A minibinder on the loops of a bacterial BD-FAE-like protein

The surface this binder covers is made mostly of loops, with a few helical residues alongside. It belongs to a bacterial BD-FAE-like domain-containing protein, and it mixes prolines and glycines with aromatic, aliphatic and charged side chains. The binder is a small helical protein of 87 residues. All the effects described here are computed from predicted structures, assessed where the two proteins meet, and none is measured.

Target sequence: MNSPESAPLWPSEQQPGGVNQAGLPRLTPYLIDPPQAAGKPRAAVVVCPGGGYRARAAHEGEPVARWLNTLGLHAFVLDYRVATERPDDAPALHPLPLQDAQRALRTVRHGARDGRWTVDPARVGILGFSAGGHLAATLATHFDAGDPTSTDPVERESCRPDAAILCYAVISFLQYPHLGSARNLLGENPALDQRRALSNELCVTAETPPTFLWHTAEDPGVPVENSLLFAGALARHSVPFALHVFPKGRHGLGLAPADPTVHQWTDLCARWLADTSFVEAT

Starting binder sequence: MDDDPFEDFYDNLTLEDVEKAFKAFAEYVKELEKTMGKKRVRFILENGIKHMLEGFIGEKKEFKELVLELSSEEQRKIIEEILEKLI

This is the structural model for those sequences.
């Protein structure tokens, strides 16, 4: 398979947080078909690697996109902005990563309507690991239908993901917080109202998309209670979901290729995506 | 990065990496103590130390000495017990 080519996420004049700062957010497509419309449109997933809002972990990027391709899905890896890429005059990194994730969803949909890739614009999901899981959950609870008056046609598209896949995700900055992610996103001493606003278990509504979650019970980096809190909120709002908790495994396993028990999450996720009609059944 | 105890994997950790990771982890555990019971906190401490040790490329004796040196008074006895179990 050819090396995919990343592209800037924003026109330089329109990048929120300013231009010519360190770090340009990028989107890298991993398409399963040639650019011509040889096959029927397929669903797509935007992948948010973990890294505490400080880095973007490689094992949670391209390998995950390639795995999604084996399921018949187009994939896009998002290089969202992290703390080292915060503008010097901004008091916090937030809301820049969320704006990058929203833009990524709109970009995939616009490209689908524009014929750039054979993506079904009605089936665009979000997937995230750890802090990238916090970003994915934030997008799943903070979205809009797009701005029909924008002169940028990408900004006219909805940023609502049609499915969410949350892998050992940071969820709450109030209960069981991941301090590094909270500091990198919100600054050294974030106010209680900022922490509450980005505690995604508190932001679930009936409009939150169907969600697949997995975690390990022994994860010392992000306590499993994060996934339990989000699943509880999904249940209270009657949002369809699946939750899988494996008893053992360190934080950050990604696809977990060397752990035959935890690696089963990939088969469970594939089946869930088929059962919810996000992918065609095999 | 510098003070994030929860990088997505612990691999090929030097003694300097352990110092940074454990300092951040110990602070994190103090925050969790506000919402967790003692058994849950011990479970978190043990698994965090275990996973750091598994990724450490140096001698186990050096790891033990550093982690004990960095331990707070409040957590030292529990951490000593954990290290005796693991090392």
């Amino acid at each position: 398979m050819n090396s995919p080519e990343s592209a800037p996420l924003w026109p330089s004049e329109q990048q929120p947080g300013g231009v010519n700062q360190a770090g340009l957010p990028r989107l890298t497509p991993y398409l399963i078909d040639p650019p011509q419309a040889a096959g029927k449109p397929r669903a797509a997933v935007v992948v948010c690697p973990g890294g505490g809002y400080r880095a973007r972990a490689a094992h949670e990027g391209e390998p995950v996109a390639r795995w999604l391709n084996t399921l018949g899905l187009h994939a896009f890896v998002l290089d969202y902005r992290v703390a080292t890429e915060r503008p010097d005059d901004a008091p916090a990194l937030h809301p820049l990563p969320l704006q990058d994730a929203q833009r990524a969803l709109r970009t995939v949909r616009h490209g689908a309507r524009d014929g750039r890739w054979t993506v079904d614009p009605a089936r665009v999901g979000i997937l995230g690991f750890s802090a990238g899981g916090h970003l994915a959950a934030t997008l799943a609870t903070h979205f809009d239908a797009g701005d029909p008056t924008s002169t940028d046609p990408v900004e006219r598209e909805s940023c609502r993901p049609d499915a969410a896949i949350l892998c050992y995700a940071v969820i709450s900055f109030l209960q069981y917080p991941h301090l590094g992610s909270a500091r990198n996103l919100l600054g050294e001493n974030p106010a209680l109202d900022q922490r509450r606003a980005l505690s995604n278990e508190l932001c679930v509504t009936a409009e939150t998309p169907p969600t697949f979650l997995w975690h390990t019970a022994e994860d010392p980096g992000v306590p499993v209670e994060n996934s339990l809190l989000f699943a509880g909120a999904l249940a209270r709002h009657s949002v369809p979901f699946a939750l899988h908790v494996f008893p053992k495994g360190r934080h950050g396993l990604g696809l977990a290729p060397a752990d035959p028990t935890v690696h089963q999450w990939t088969d469970l996720c594939a089946r869930w995506l088929a059962d919810t009609s996000f992918v065609e059944a095999t | 990065m510098d003070d994030d105890p929860f990088e997505d994997f612990y691999d090929n950790l030097t003694l300097e990496d352990v110092e940074k990771a454990f300092k951040a982890f110990a602070e994190y555990v103090k925050e969790l103590e506000k919402t967790m019971g003692k058994k849950r906190v011990r479970f978190i401490l043990e698994n965090g130390i275990k996973h750091m040790l598994e990724g450490f490329i140096g001698e186990k004796k050096e790891f033990k000495e550093l982690v004990l040196e960095l331990s707070s008074e409040e957590q030292r006895k529990i951490i000593e017990e954990i290290l005796e179990k693991l090392i």

In the starting model, the binder's first helix lies against the target stretch from Tyr176 to Arg183 and reaches a neighboring stretch, Glu218 to Glu225, along which the second helix also runs. The target's Arg250 sits on a further loop. Every residue numbered above 87 is the target's. Each trial makes one mutation in the running best, which is at first the starting design.

Computationally, the binder carrying glutamate in place of Leu32 binds far less favorably than the running best. The leucine, in the first helix, rests against the rings of the target's Tyr176 and Pro223. With glutamate there is no reliable model of the complex, plausibly because a charge is costly to bury against these rings. Leu32 stays.

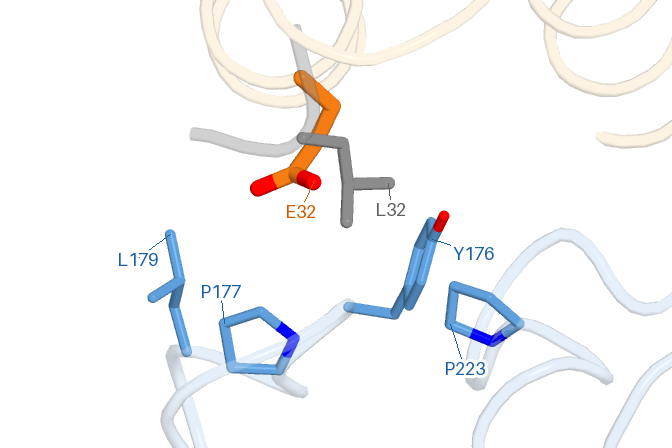
Glutamate (orange) in place of the binder's Leu32 (gray), with the target's Tyr176, Pro177, Leu179 and Pro223 in blue. In every panel, a dashed line is a polar contact in that particular model; the description keeps to bonds found in a majority of the models.

With tryptophan in place of Tyr28, the binder is predicted to grip the target far worse. This first-helix tyrosine touches the target's Leu179 and Gly221 and forms a hydrogen bond to the Gly221 backbone. The variant cannot be placed with confidence. The broader indole probably fits poorly and cannot put its polar group where the hydroxyl sits, and the mutation is dropped.

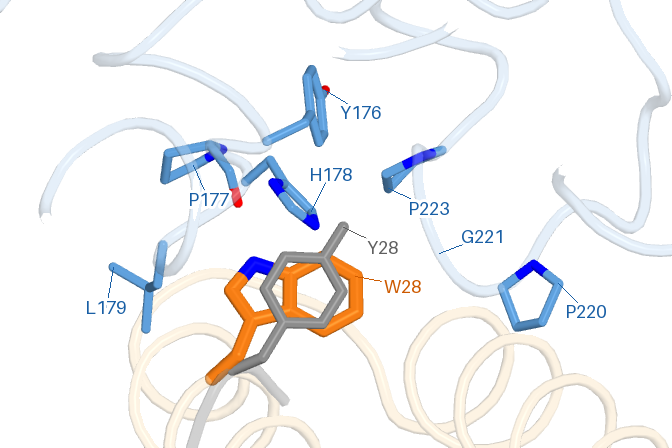
Tryptophan in place of Tyr28, laid onto the earlier design's pose beside the target's Pro177, Leu179 and Gly221.

The affinity of the variant with aspartate in place of Thr14 is estimated to be close to that of the running best. Neither side chain makes lasting contact with the target from this binder loop, which may be why the added charge matters little. Threonine is retained.

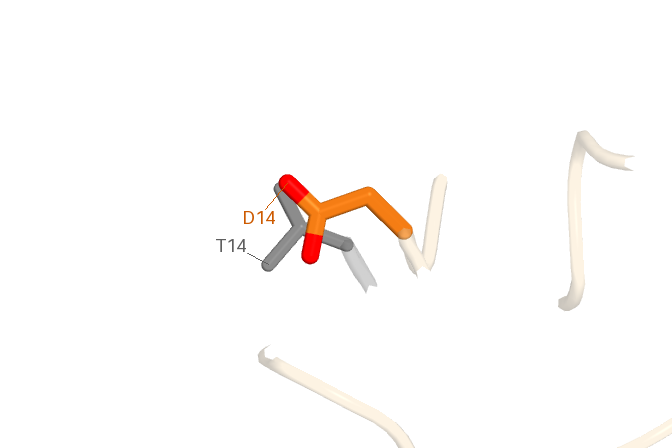
Aspartate in place of Thr14, with no target residue near enough to be drawn.

For tyrosine in place of Ile44, predicted affinity is far lower. The isoleucine extends from the second helix onto the target's Pro220, whereas the variant has no dependable bound arrangement. A long aromatic side chain seems ill suited to the place of a compact, branched one, and Ile44 remains.

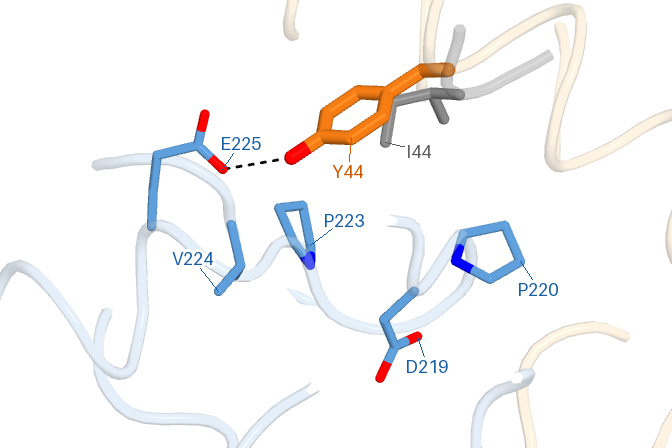
Tyrosine in place of Ile44, near the target's Asp219, Pro220, Pro223 and Glu225.

In the computation, the binder carrying lysine in place of Glu31 compares very unfavorably with the running best. The glutamate, in the first helix, lies against the target's Leu179, and with lysine the binder's position becomes uncertain. The target's Arg183 and Arg195 are nearby, so repulsion between positive charges is a reasonable explanation. Glu31 is kept.

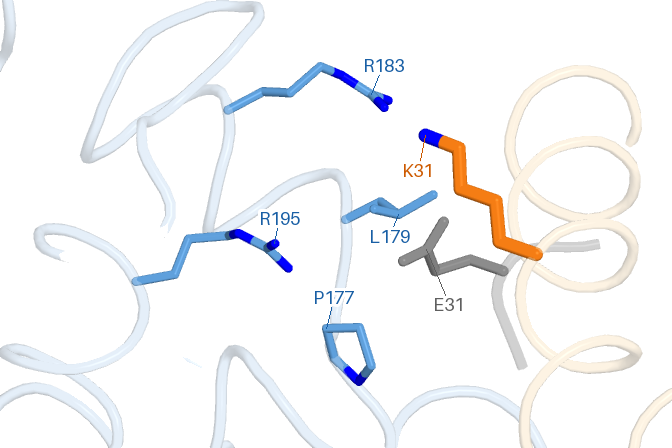
Lysine in place of Glu31, superimposed on the earlier design's pose with the target's Leu179, Arg183 and Arg195.

With tyrosine in place of His51, the binder is expected to grip the target far better. The histidine, in the second helix, contacts the target's Pro220 and Arg250. Tyrosine keeps both, adds packing against Gly249, and forms hydrogen bonds to Glu218 and the Gly249 backbone. Its longer reach and terminal hydroxyl appear to let it bridge two target loops.

Other binder residues adjust as well. Tyr10 settles against the target's Arg250, Asp11 forms a salt bridge with that arginine, and Ile44 reaches Pro223, while Phe6 leaves Pro220. The Tyr51 variant becomes the running best.

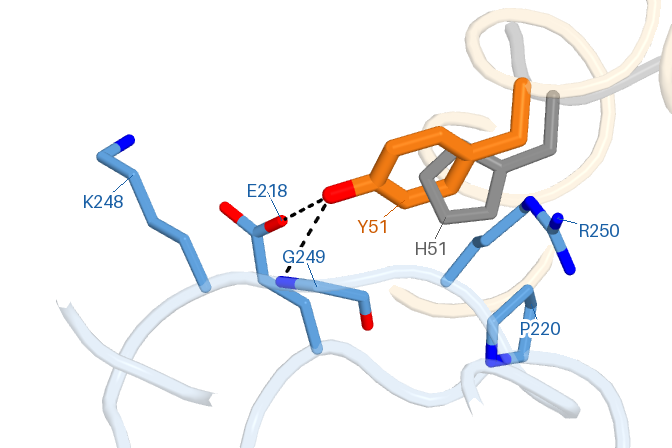
Tyrosine in place of His51, among the target's Glu218, Pro220, Gly249 and Arg250.

The variant with leucine in place of Phe25 has an estimated affinity far below that of the new running best. From the first helix, the phenylalanine meets the target's Pro220, an often favorable pairing of an aromatic ring with proline. Leucine yields no trustworthy complex, suggesting that hydrophobicity without the ring's reach and flat face is insufficient. Phe25 stays.

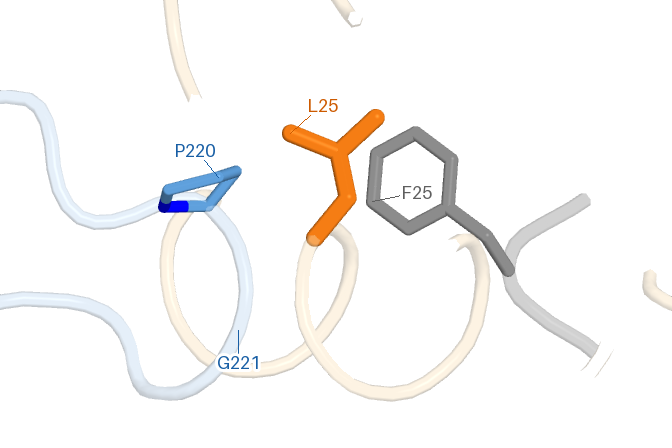
Leucine in place of Phe25, laid onto the earlier design's pose next to the target's Pro220 and Gly221.

Leucine in place of Ile44 gives lower predicted affinity. Isoleucine now sits against both Pro220 and Pro223 of the target, but leucine only grazes these and Asp219, and the binder's Leu32 loses Pro223 too. Since the two side chains are isomers, the result points to shape, as the earlier tyrosine result does. Isoleucine is retained.

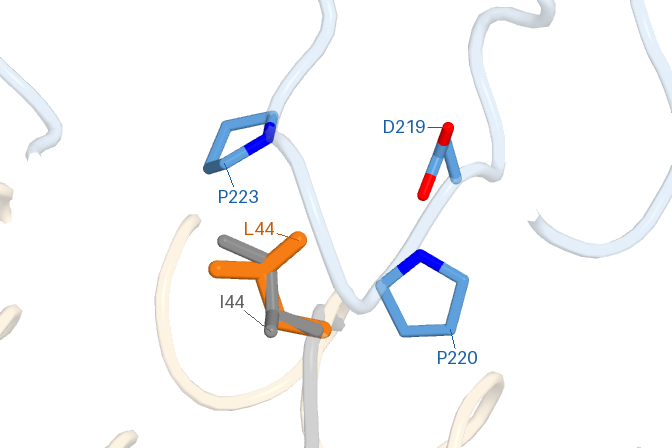
Leucine in place of Ile44, with the target's Asp219, Pro220 and Pro223.

Computationally, the binder carrying lysine in place of Phe43 binds comparably to the running best. The second-helix phenylalanine leans on the target's Glu218, yet lysine finds no steady partner, despite its complementary charge. The binder's Leu32, Met36 and Ile44 all lose Pro223. Meanwhile its Glu7 gains hydrogen bonds to the target's Ser130 and Gly51 backbone, while nearing the like charge of the target's Glu60. These gains and losses may roughly cancel, and the mutation is not carried forward.

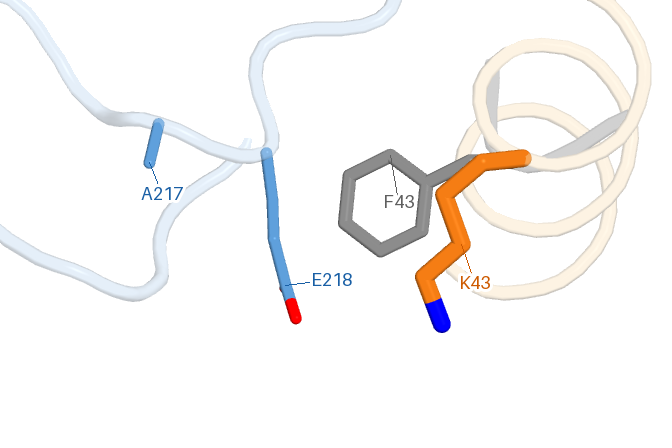
Lysine in place of Phe43, beside the target's Ala217 and Glu218.

With isoleucine in place of Tyr28, the modelled grip is far worse. In the running best, the tyrosine forms hydrogen bonds to the backbone of the target's Pro177 and Gly221, and lies against those residues, His178 and Leu179. An isoleucine side chain cannot make such bonds, which may explain why no convincing bound structure emerges. The running best is unchanged.

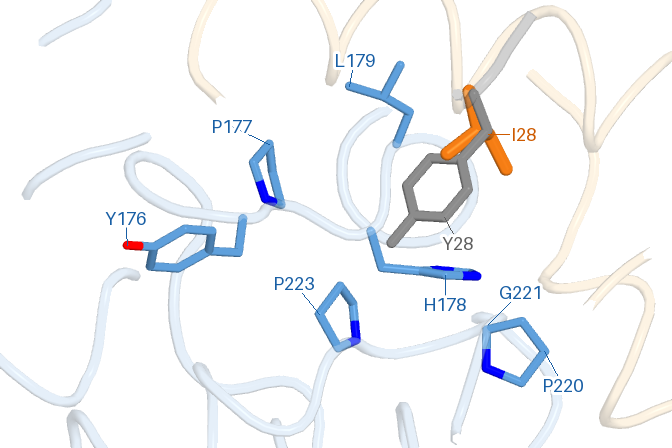
Isoleucine in place of Tyr28, superimposed on the earlier design's pose with the target's Pro177, His178, Leu179 and Gly221.

The affinity of the variant with methionine in place of Asn47 is estimated to be far lower than that of the running best. The asparagine, in the second helix, sits against the target's Glu218, and the variant has no well-defined placement. A longer, nonpolar side chain may be awkward beside that carboxylate, though the contact alone does not explain so large a loss. Asn47 remains.

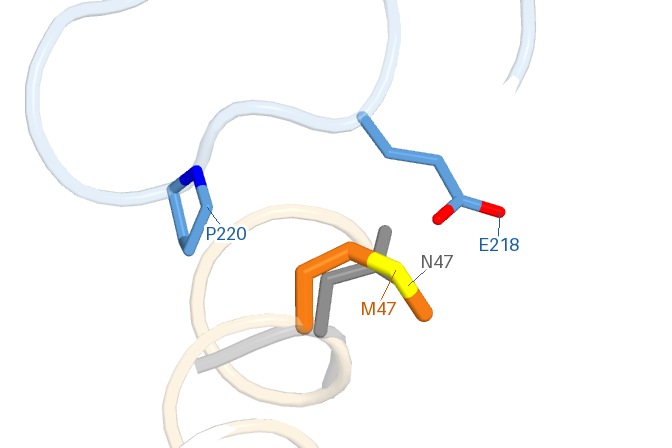
Methionine in place of Asn47, laid onto the earlier design's pose near the target's Glu218 and Pro220.

For leucine in place of Tyr28, computed affinity is far lower. The tyrosine's bonds to the target backbone have no counterpart in leucine, and the complex cannot be modelled reliably. Two differently branched hydrocarbons thus fare alike, suggesting that nonpolar packing alone does not satisfy this site. The mutation is set aside.

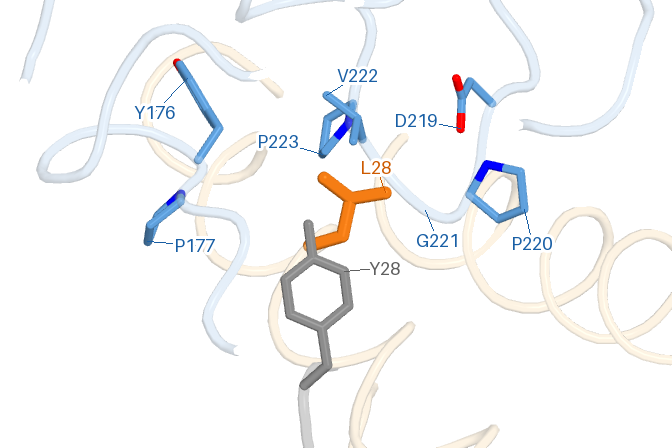
Leucine in place of Tyr28, overlaid on the earlier design's pose with the target's Tyr176, Pro177, Gly221 and Pro223.

In the prediction, the binder carrying glutamine in place of Phe6 binds less favorably than the running best. The phenylalanine, in the binder's N-terminal loop, rests on the target's His251, whereas glutamine merely brushes the target's Gly51 and Gly52. The binder's Tyr10 and Asp11 also lose their hold on Arg250, so the ring may help position the whole loop. Phe6 is kept.

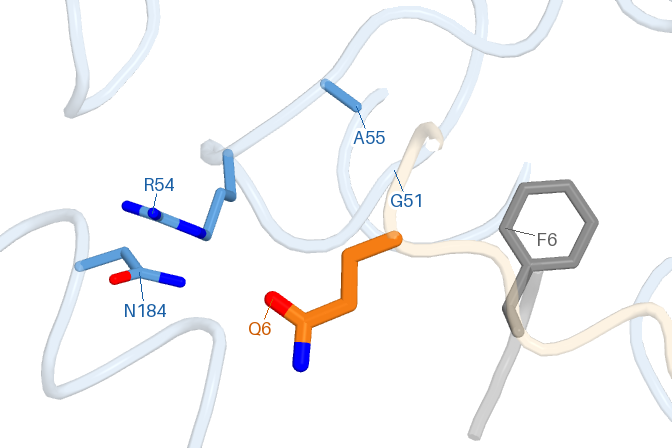
Glutamine in place of Phe6, with the old binder laid onto the new pose near the target's Gly51, Arg54, Ala55 and Asn184.

With tyrosine in place of Ile44, this time alongside Tyr51, the binder is predicted to grip far worse. The new tyrosine keeps isoleucine's contacts with the target's Pro220 and Pro223, adds Asp219, and forms a hydrogen bond to Glu225. Elsewhere, the binder's Glu7 meets the target's Arg54, and the binder's Tyr28 loses His178. These contacts do not account for the drop, although the bulkier ring may strain the fit. An added hydrogen bond is no guarantee of a better design, and Ile44 stays.

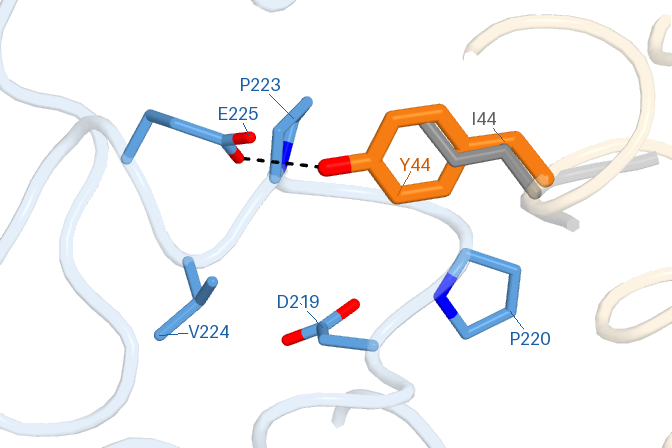
Tyrosine in place of Ile44, with the target's Asp219, Pro220, Pro223, Val224 and Glu225.

The variant with glycine in place of Tyr10 has a higher estimated affinity than the running best. The tyrosine, in the N-terminal loop, lies against the target's Arg250, which glycine scarcely reaches. However, the binder's neighboring Phe9 now settles onto Pro220. Removing the side chain and freeing the backbone may let the loop seat that ring better. Gly10 joins Tyr51 in the running best.

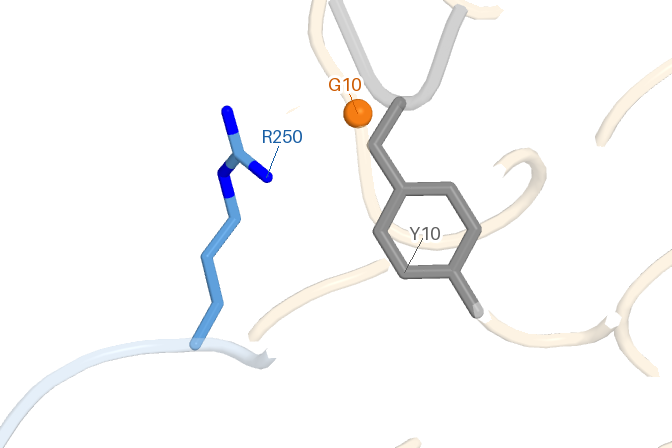
Glycine in place of Tyr10, beside the target's Arg250.

Lysine in place of Arg40 gives lower predicted affinity. Both side chains form a salt bridge from the second helix to the target's Glu225, but with lysine the binder's Tyr28 loses Leu179, and its Leu32 loses Tyr176 and Pro223. Arginine's longer reach and flat guanidinium group may hold the bridge in a geometry that also keeps the first helix seated. Arg40 is retained.

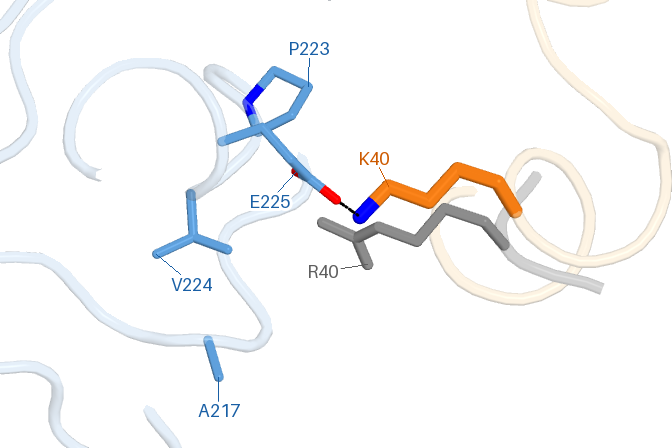
Lysine in place of Arg40, near the target's Ala217, Pro223, Val224 and Glu225.

Computationally, the binder carrying asparagine in place of Tyr28 binds more favorably than the running best. Tyrosine bonds to the backbone of the target's Pro177 and Gly221; asparagine bonds to that of Pro177 and Leu179. It still lies against Leu179 but gives up His178 and Gly221. The binder's Glu31 also gains contact with Pro177 and a salt bridge to Arg195.

Taken with the tryptophan, isoleucine and leucine variants, this suggests that position 28 depends more on a well-placed polar group than on bulk. The short amide can both donate and accept hydrogen bonds, and it may let the first helix sit closer. Asn28 is carried forward.

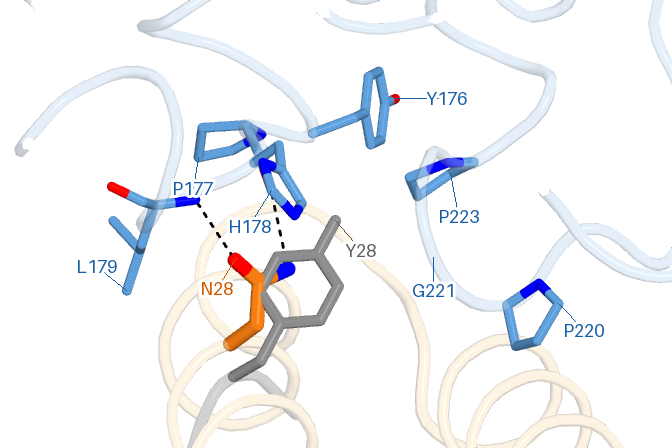
Asparagine in place of Tyr28, with the target's Pro177, His178, Leu179 and Gly221.

The best design of the series combines Gly10, Asn28 and Tyr51. It is predicted to bind far better than the starting design, and its interface is modelled with confidence.

Final binder sequence: MDDDPFEDFGDNLTLEDVEKAFKAFAENVKELEKTMGKKRVRFILENGIKYMLEGFIGEKKEFKELVLELSSEEQRKIIEEILEKLI

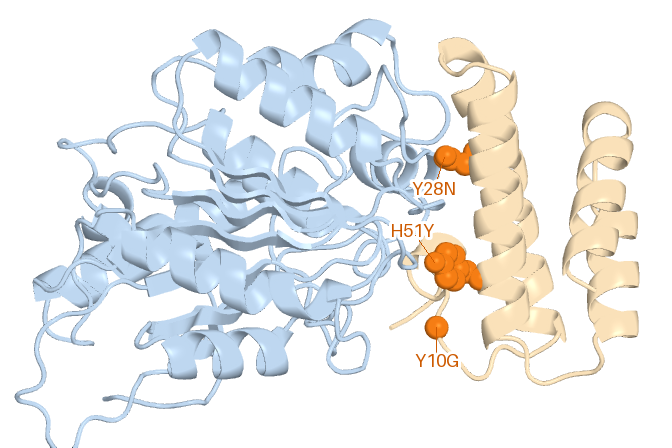
The whole final complex, with the target in pale blue, the binder in pale orange, and the mutations to Gly10, Asn28 and Tyr51 as orange spheres.

The predictions favor a binder that covers the target's Pro220, Pro223 and Tyr176 with closely fitted nonpolar side chains: an aromatic ring at binder position 25, leucine at 32 and isoleucine at 44. Phe9 and Met36 add to this cover, though neither is varied. Around it, they favor polar groups that reach the target's loop backbone, with tyrosine at 51 linking Glu218 to Gly249 and asparagine at 28 engaging Pro177 and Leu179. The preferred charges are complementary, with glutamate at 31 facing Arg195 and arginine at 40 facing Glu225. In the binder's N-terminal loop, phenylalanine is preferred to glutamine at 6, and glycine to tyrosine at 10. Positions 14 and 43 each tolerate the one replacement tried.

The predictions disfavor a negative charge at 32, a positive one at 31, tryptophan or branched hydrocarbons at 28, methionine at 47 and a bulky tyrosine at 44. Even conservative exchanges, such as leucine at 25 or 44 and lysine at 40, lower the expected affinity, so this surface appears to select for the shape of a side chain as well as its chemical class.